The binder covers a largely helical surface of a DUF7674 domain-containing protein from Paenibacillus. Aspartates and glutamates are scattered across this surface, among aromatic and aliphatic side chains, and loop residues complete the site.

Target sequence: MKYNELSKIFVNEFPQFRLNLIEHEALYEEVLNHVFFGDLNDYLIRLLRKNIETELLIRLFEFYERMELKGDTSVKEVLSCTILERLGDEKEILEIAYRYMGKTTRKASDNIERVWGRL

Starting binder, a 66-residue miniprotein: GETPDEAGQQSLDIWIKRIKRWAAAAGLVPETLDEVEAALRRLEPGTFFANDVLKLIAKLRERAAQ

Modelled complex:
């Protein structure tokens, strides 16, 4: 999984976000993965807060596990610096997210929470 | 549906909060967008994270100038 392929792979698996990618490319004339996935974090947090769309949540966190297991260094940084770092802003949300995290995603999340002292 | 400005504004506030958190951890207190940009280049030089966020800031400045 290469950084430059990340968003295309993602929207092929999650077609409901294809319009978001089209609009992103129209605005920036390229794909800024940290911005694209950062903007989607607001939606992810709403799903977690209400604990709804659980099949989508399961599939999303399976994708994040593949980012950590199979992603290049830059893909892993999108997961850590943008997706997981944001989830720790609210402990209640992070605790719900733990239910969906794969083993390597959880390990990355625990390291981030340790670094920021949010345990 | 939601307007793009409303969604974009939420994301910007979150990005500014994150950059300020990282800057504070390094002993920096950026107060202007120029200082935020300088802090970002110093903390994460040449990374995709830094480049992506700098391009976000540039687009927001273009909108504000319109």
């Amino acid at each position: 999984m290469k950084y430059n392929e990340l968003s295309k792979i993602f929207v092929n698996e999650f077609p409901q976000f294809r319009l978001n990618l089209i609009e992103h490319e129209a605005l920036y004339e390229e794909v800024l993965n940290h911005v694209f996935f950062g903007d989607l974090n607001d939606y992810l947090i709403r799903l977690l807060r209400k604990n709804i769309e659980t099949e989508l949540l399961i599939r999303l966190f399976e994708f994040y596990e593949r980012m950590e297991l199979k992603g290049d260094t830059s893909v892993k940084e999108v997961l850590s610096c943008t997706i997981l770092e944001r989830l720790g802003d609210e402990k209640e949300i992070l605790e719900i997210a733990y239910r969906y995290m794969g083993k390597t995603t959880r390990k990355a999340s625990d390291n981030i929470e340790r670094v920021w002292g949010r345990l | 549906g939601e307007t793009p400005d409303e969604a974009g504004q939420q994301s910007l506030d979150i990005w500014i909060k994150r950059i300020k958190r990282w800057a504070a951890a390094a002993g920096l207190v950026p107060e202007t967008l120029d200082e935020v940009e300088a802090a970002l280049r110093r903390l994460e030089p040449g990374t995709f994270f830094a480049n992506d966020v700098l391009k976000l800031i540039a687009k927001l400045r273009e909108r504000a100038a319109q």

The binder's first helix runs past target residues D39, T82, E85 and W116, while its third helix meets the target's Y3, S74 and the stretch from L27 to V35. All structures here are predictions, and every change in binding is a computational assessment of them rather than a measurement. Each trial mutates the current lead, the best binder so far, and is compared with it.

## Trial 1: F49H+L56S

With F49H+L56S in the third helix, the modelled interface deteriorates. In the starting design, F49 rests against target H34, and L56 against target Y28 and V35. The variant cannot be placed reliably on the target. Both replacements are more polar, so lost hydrophobic contact is a plausible cause, but their effects cannot be separated. Neither is kept.

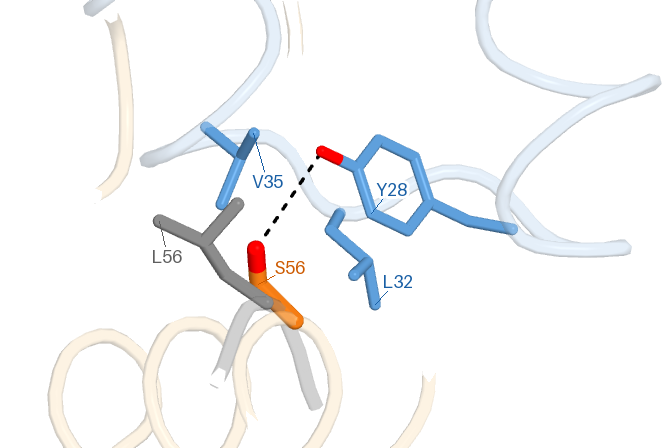
L56S beside target Y28, L32 and V35, with the old side chain in gray, the new one in orange and target residues in blue. These views use one predicted model apiece and draw its polar contacts as dashes; the text goes by what most predictions agree on, which may be fewer bonds.

## Trial 2: A25I+D52E

A25I+D52E leaves the modelled interface about the same. In the first helix, isoleucine lies against target W116, which alanine only grazes. In the third, glutamate preserves the aspartate's hydrogen bonds to target Y3 and the backbone of N33 and H34, suggesting that either acid fits. Binder L56 loses contact with target Y28. The starting design remains the current lead.

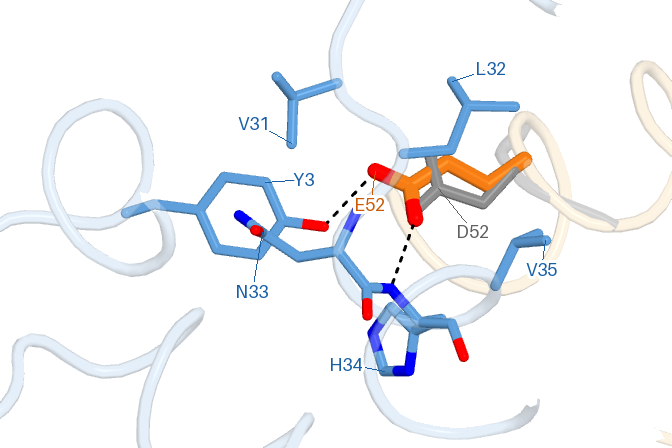
D52E with target Y3 and the segment from V31 to V35.

## Trial 3: W15F

The first-helix mutation W15F improves the modelled interface. Tryptophan contacts target H34 and T82, whereas phenylalanine sits against H34 and V35. Nearby, binder W22 gains a hydrogen bond to target E85 as binder R18 loses its salt bridge to that residue. The smaller, wholly nonpolar ring may fit better beside the valine. W15F is carried forward.

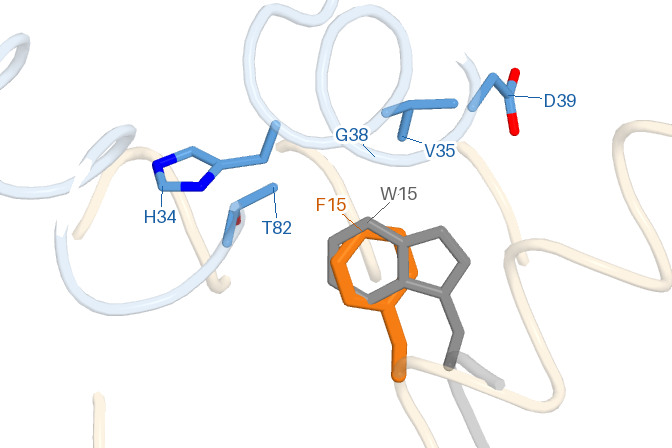
W15F among target H34, V35, G38, D39 and T82.

## Trial 4: A25F+F49N

The modelled interface deteriorates sharply with A25F+F49N. In the current lead, A25 touches target W116 and F49 touches target H34; the variant has no dependable predicted placement. Crowding at position 25 or loss of the hydrophobic ring at 49 could be responsible. Both mutations are discarded.

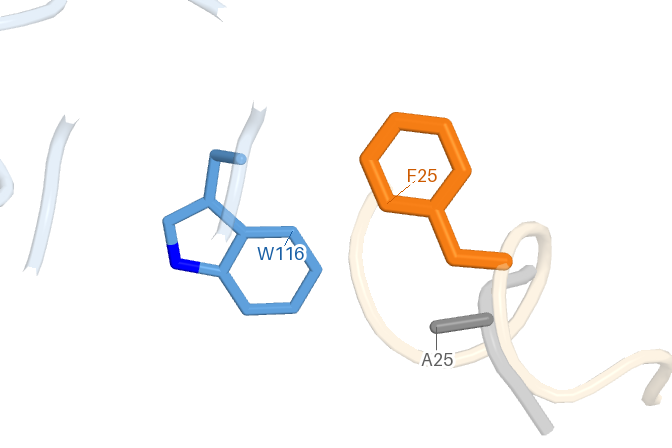
A25F near target W116, with the variant superimposed on the earlier design's pose.

## Trial 5: F15V+R18E

F15V+R18E, both in the first helix, causes a large deterioration of the modelled interface. Valine fails to maintain the phenylalanine's contacts with target H34 and V35. R18 lies against target E85 and hydrogen-bonds to the C81 backbone, whereas E18 ends up near the similarly charged target D39. Binder W22 also loses its hold on target E85 and W116. Poorer packing and charge repulsion may both contribute, and the current lead stands.

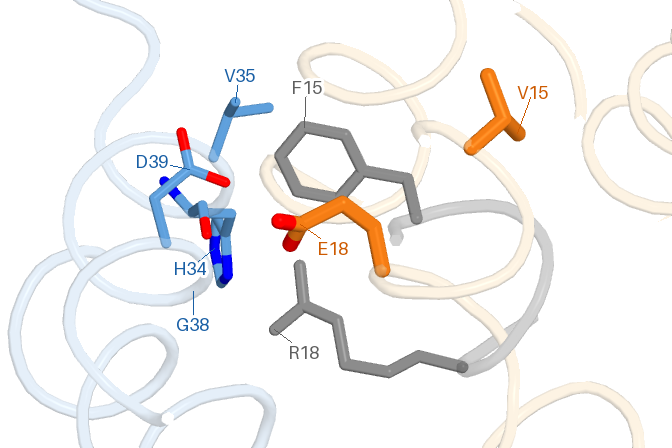
R18E and F15V near target H34, V35, G38 and D39, with the old binder superimposed on the new pose.

## Trial 6: Q10R

With Q10R in the first helix, the modelled interface improves. Glutamine has no consistent partner, but arginine reaches target D42 and forms a salt bridge. A long, positive side chain apparently puts an idle position to use without disturbing other contacts. Q10R joins W15F in the current lead.

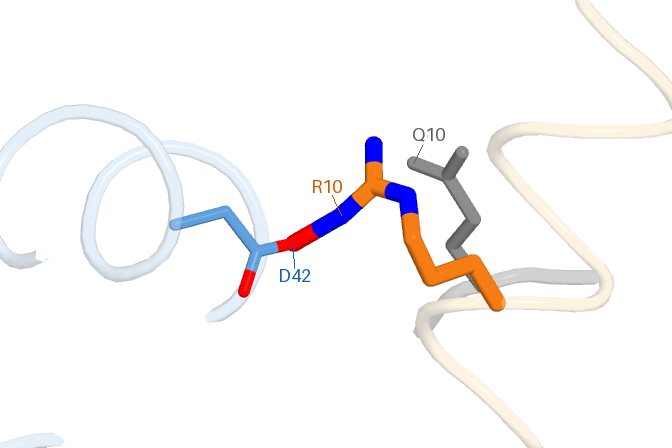
Q10R beside target D42.

## Trial 7: S11Q+F48S

S11Q+F48S brings an improvement in the modelled interface. In the first helix, Q11 keeps the serine's hydrogen bond to target D39 and adds bonds to D42 and the G38 backbone. In the third, S48 stays against target Y3 and S74, as phenylalanine does, while hydrogen-bonding to H34, E77 and the S74 backbone.

The backbone of binder F49 also bonds to target H34, although binder K59 lets go of target L27. The richer polar network probably explains the gain, but neither mutation can be credited alone. Both are kept.

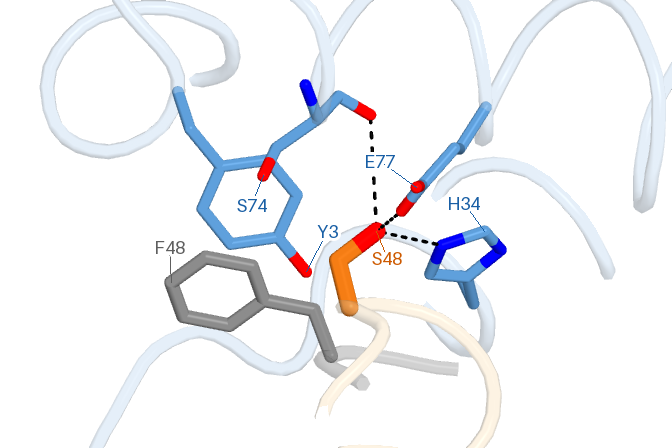
F48S among target Y3, H34, S74 and E77.

## Trial 8: Q11F

After Q11F, the modelled interface deteriorates greatly. Phenylalanine leans on target V35 and D39 but cannot reproduce the glutamine's hydrogen bonds to G38, D39 and D42. Covering a carboxylate with a nonpolar ring is likely to be costly. New contacts from binder P4 to target L27 and binder K59 to target E29 do not compensate, so Q11 stays.

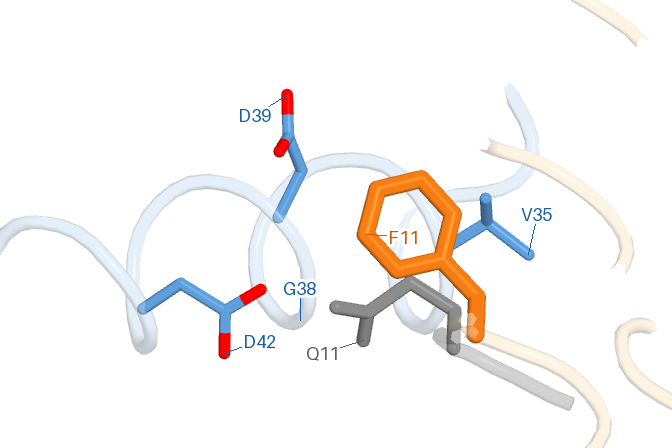
Q11F beside target V35, G38, D39 and D42.

## Trial 9: R10K+D52F

R10K+D52F makes the modelled interface deteriorate steeply. Lysine preserves the salt bridge to target D42. F52 still touches target L32 and H34 but lacks the aspartate's hydrogen bonds to Y3 and the backbone of N33 and H34. Binder Q11 also loses its bonds to target G38 and D39, while binder P4 gains contacts. The missing bonds at 52 seem the likelier cause, though this pair does not isolate them. Neither mutation is retained.

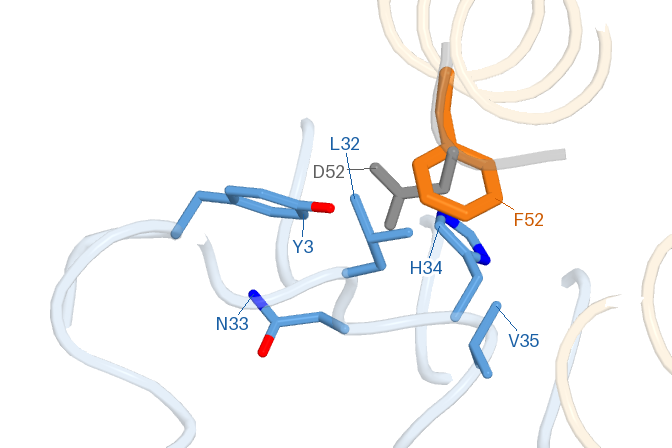
D52F with target Y3 and the segment from L32 to V35.

## Trial 10: F15Y

The modelled interface deteriorates severely under F15Y. The added hydroxyl allows hydrogen bonds to target T82 and the H34 backbone, but the ring's snug contact with H34 and V35 disappears, as does the bond from binder Q11 to target G38. A buried hydroxyl must shed its water, and its new bonds may not repay that cost and the lost packing. F15 stays.

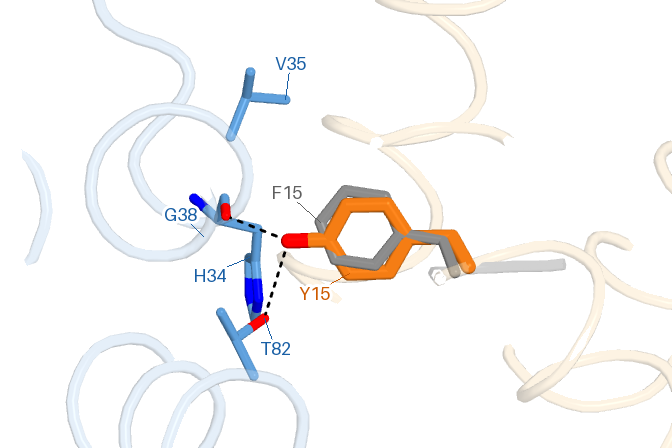
F15Y among target H34, V35, G38 and T82.

## Trial 11: R21D+D52H

With R21D+D52H, the modelled interface deteriorates by a wide margin. In the first helix, D21 still touches target W116 but gives up the arginine's salt bridges to E85 and D89. H52 keeps hydrogen bonds to target Y3 and the N33 backbone, losing the one to the H34 backbone. Binder R18 and W22 lose hydrogen bonds too. An acid facing an acidic patch, a missing carboxylate at 52, or both could be at fault. The pair is dropped.

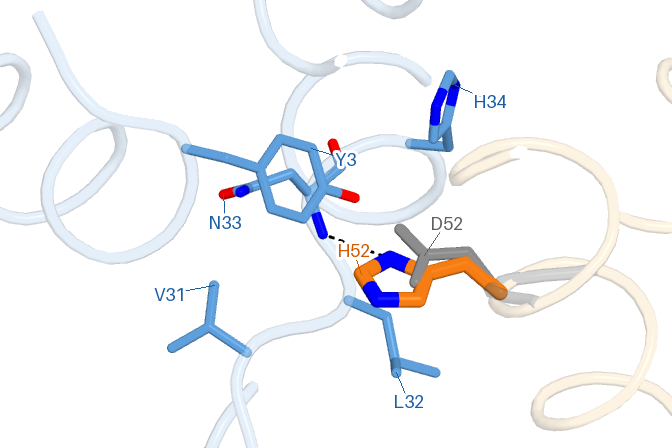
D52H with target Y3 and the segment from V31 to H34.

## Trial 12: R21L

R21L makes no appreciable difference to the modelled interface. Leucine only brushes target W116 and forms no salt bridges with E85 or D89. However, binder R18 now pairs with target D89, and binder R10 with target D39. Neighbouring arginines may thus cover for the loss, making R21 less important than its contacts suggest. The current lead keeps R21.

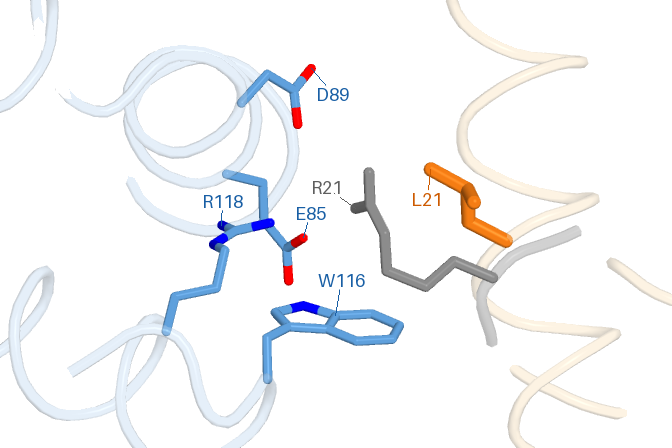
R21L near target E85, D89, W116 and R118.

## Trial 13: S48Y

The modelled interface holds roughly steady with S48Y. Tyrosine remains against target Y3 and S74 but lacks the serine's hydrogen bonds, while binder K59 regains target L27. Those bonds appear to be either modest in value or offset elsewhere. S48 stays in the current lead.

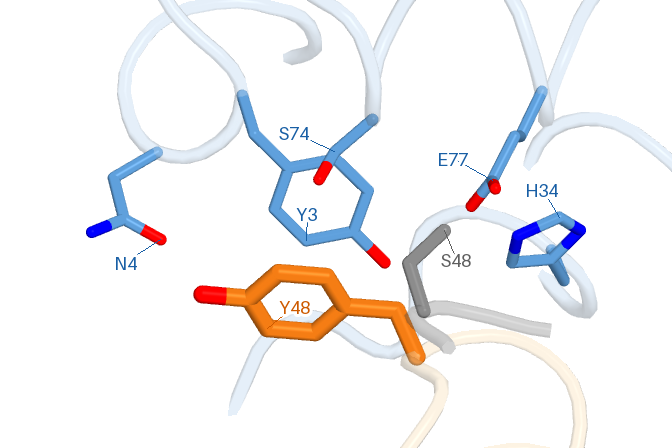
S48Y among target Y3, N4, H34, S74 and E77.

## Trial 14: Q11R+W22I

Q11R+W22I, both in the first helix, improves the modelled interface. R11 retains the hydrogen bond to the target's G38 backbone, touches V35, and forms salt bridges with D39 and D42 where glutamine offers neutral hydrogen bonds. I22 keeps contact with target W116 but gives up the tryptophan's interactions with C81 and E85. Better charge pairing is a reasonable explanation, although neither mutation is tested alone. Both enter the current lead.

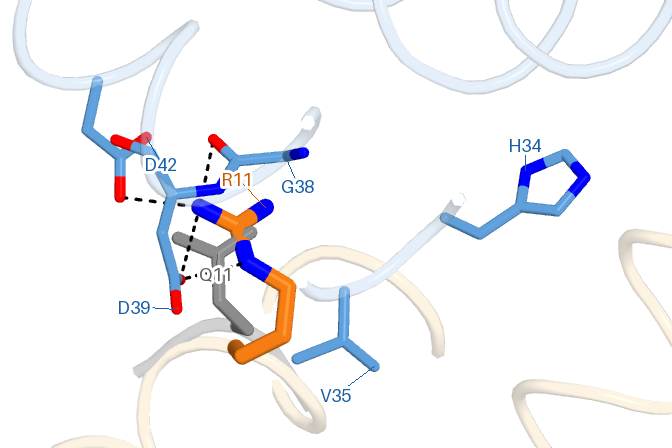
Q11R beside target H34, V35, G38, D39 and D42.

## Trial 15: D52F

With D52F alone, the modelled interface deteriorates drastically. The prediction no longer settles on a trustworthy arrangement, so the new contacts are unknown. This mutation is damaging even without R10K, its partner in trial 9, probably because a phenyl ring cannot replace the hydrogen bonds to target Y3 and the backbone of N33 and H34. D52 is retained.

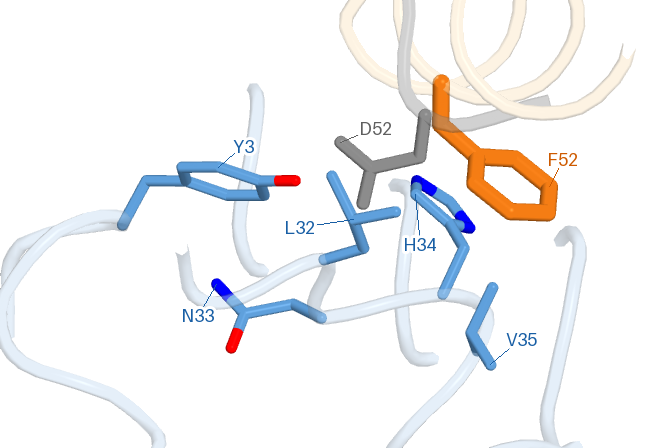
D52F near target Y3, L32, N33, H34 and V35.

## Trial 16: S48R+D52Q

A large deterioration of the modelled interface follows S48R+D52Q. R48 stays against target Y3 and S74 but loses the serine's bonds to H34 and E77, and binder R11 parts from target G38. Q52 has the same partners as aspartate, so its contacts do not explain the result. A neutral amide may accept those hydrogen bonds less strongly than a carboxylate, but R48 could also be responsible. Neither is kept.

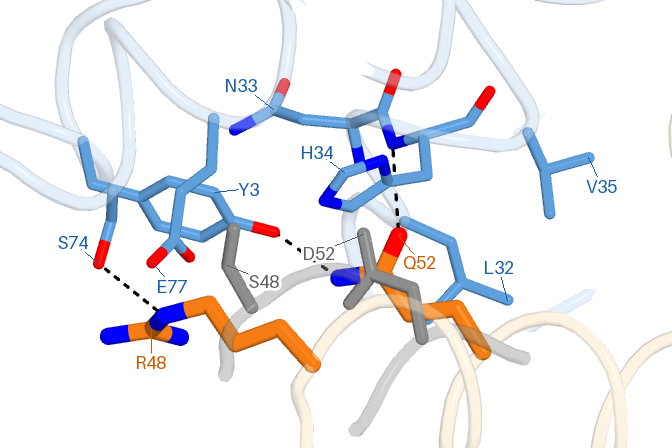
D52Q and S48R with target Y3, L32 to V35, S74 and E77.

## Trial 17: P4I

P4I, near the beginning of the first helix, causes the modelled interface to deteriorate. Proline rests against target L27, whereas isoleucine finds no lasting partner. Binder R11 also loses its interactions with target G38 and D42, although binder I14 gains contact with target R86. Proline often suits the first turn of a helix, and its rigidity may help position this one. P4 stays.

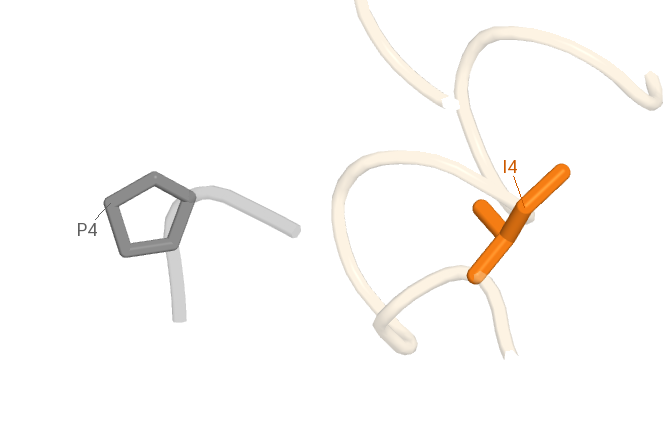
P4I, with the old binder superimposed on the new pose.

## The resulting design

The best design overall comes from trial 14 and carries Q10R+S11R+W15F+W22I+F48S relative to the start. Its modelled interface is greatly improved over the starting one and is predicted with confidence.

Final sequence: GETPDEAGQRRLDIFIKRIKRIAAAAGLVPETLDEVEAALRRLEPGTSFANDVLKLIAKLRERAAQ

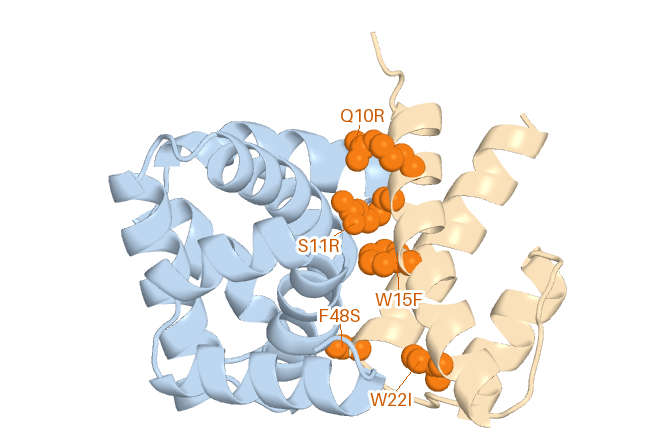
The whole final complex, with the target in pale blue, the binder in pale orange and side chains that differ from the start as orange spheres.

On the binder's first helix, the predictions favor long hydrogen-bond donors at positions 10 and 11, facing target D39 and D42; the best design has arginine at both. They favor phenylalanine at 15, against target H34 and V35, over tryptophan and especially tyrosine. Binder R18 pairs with target E85, I22 and A25 meet target W116, and proline is preferred to isoleucine at 4. Position 21 accepts arginine or leucine.

On the third helix, the predictions favor a carboxylate at 52, bonded to target Y3 and the backbone of N33 and H34. Hydrophobic F49 and L56 flank it on the binder, and position 48 accepts serine or tyrosine.

The clearest things to avoid are phenylalanine at 11 or 52 and tyrosine at 15. Acids at 18 or 21, valine at 15, arginine at 48, histidine or glutamine at 52, phenylalanine at 25 and polar residues at 49 or 56 are also suspect, though each appears only alongside another mutation. Overall, the predictions favor positive charge opposite the target's acids, an acid beside its backbone at N33 and H34, and a well-fitted nonpolar ring against H34 and V35.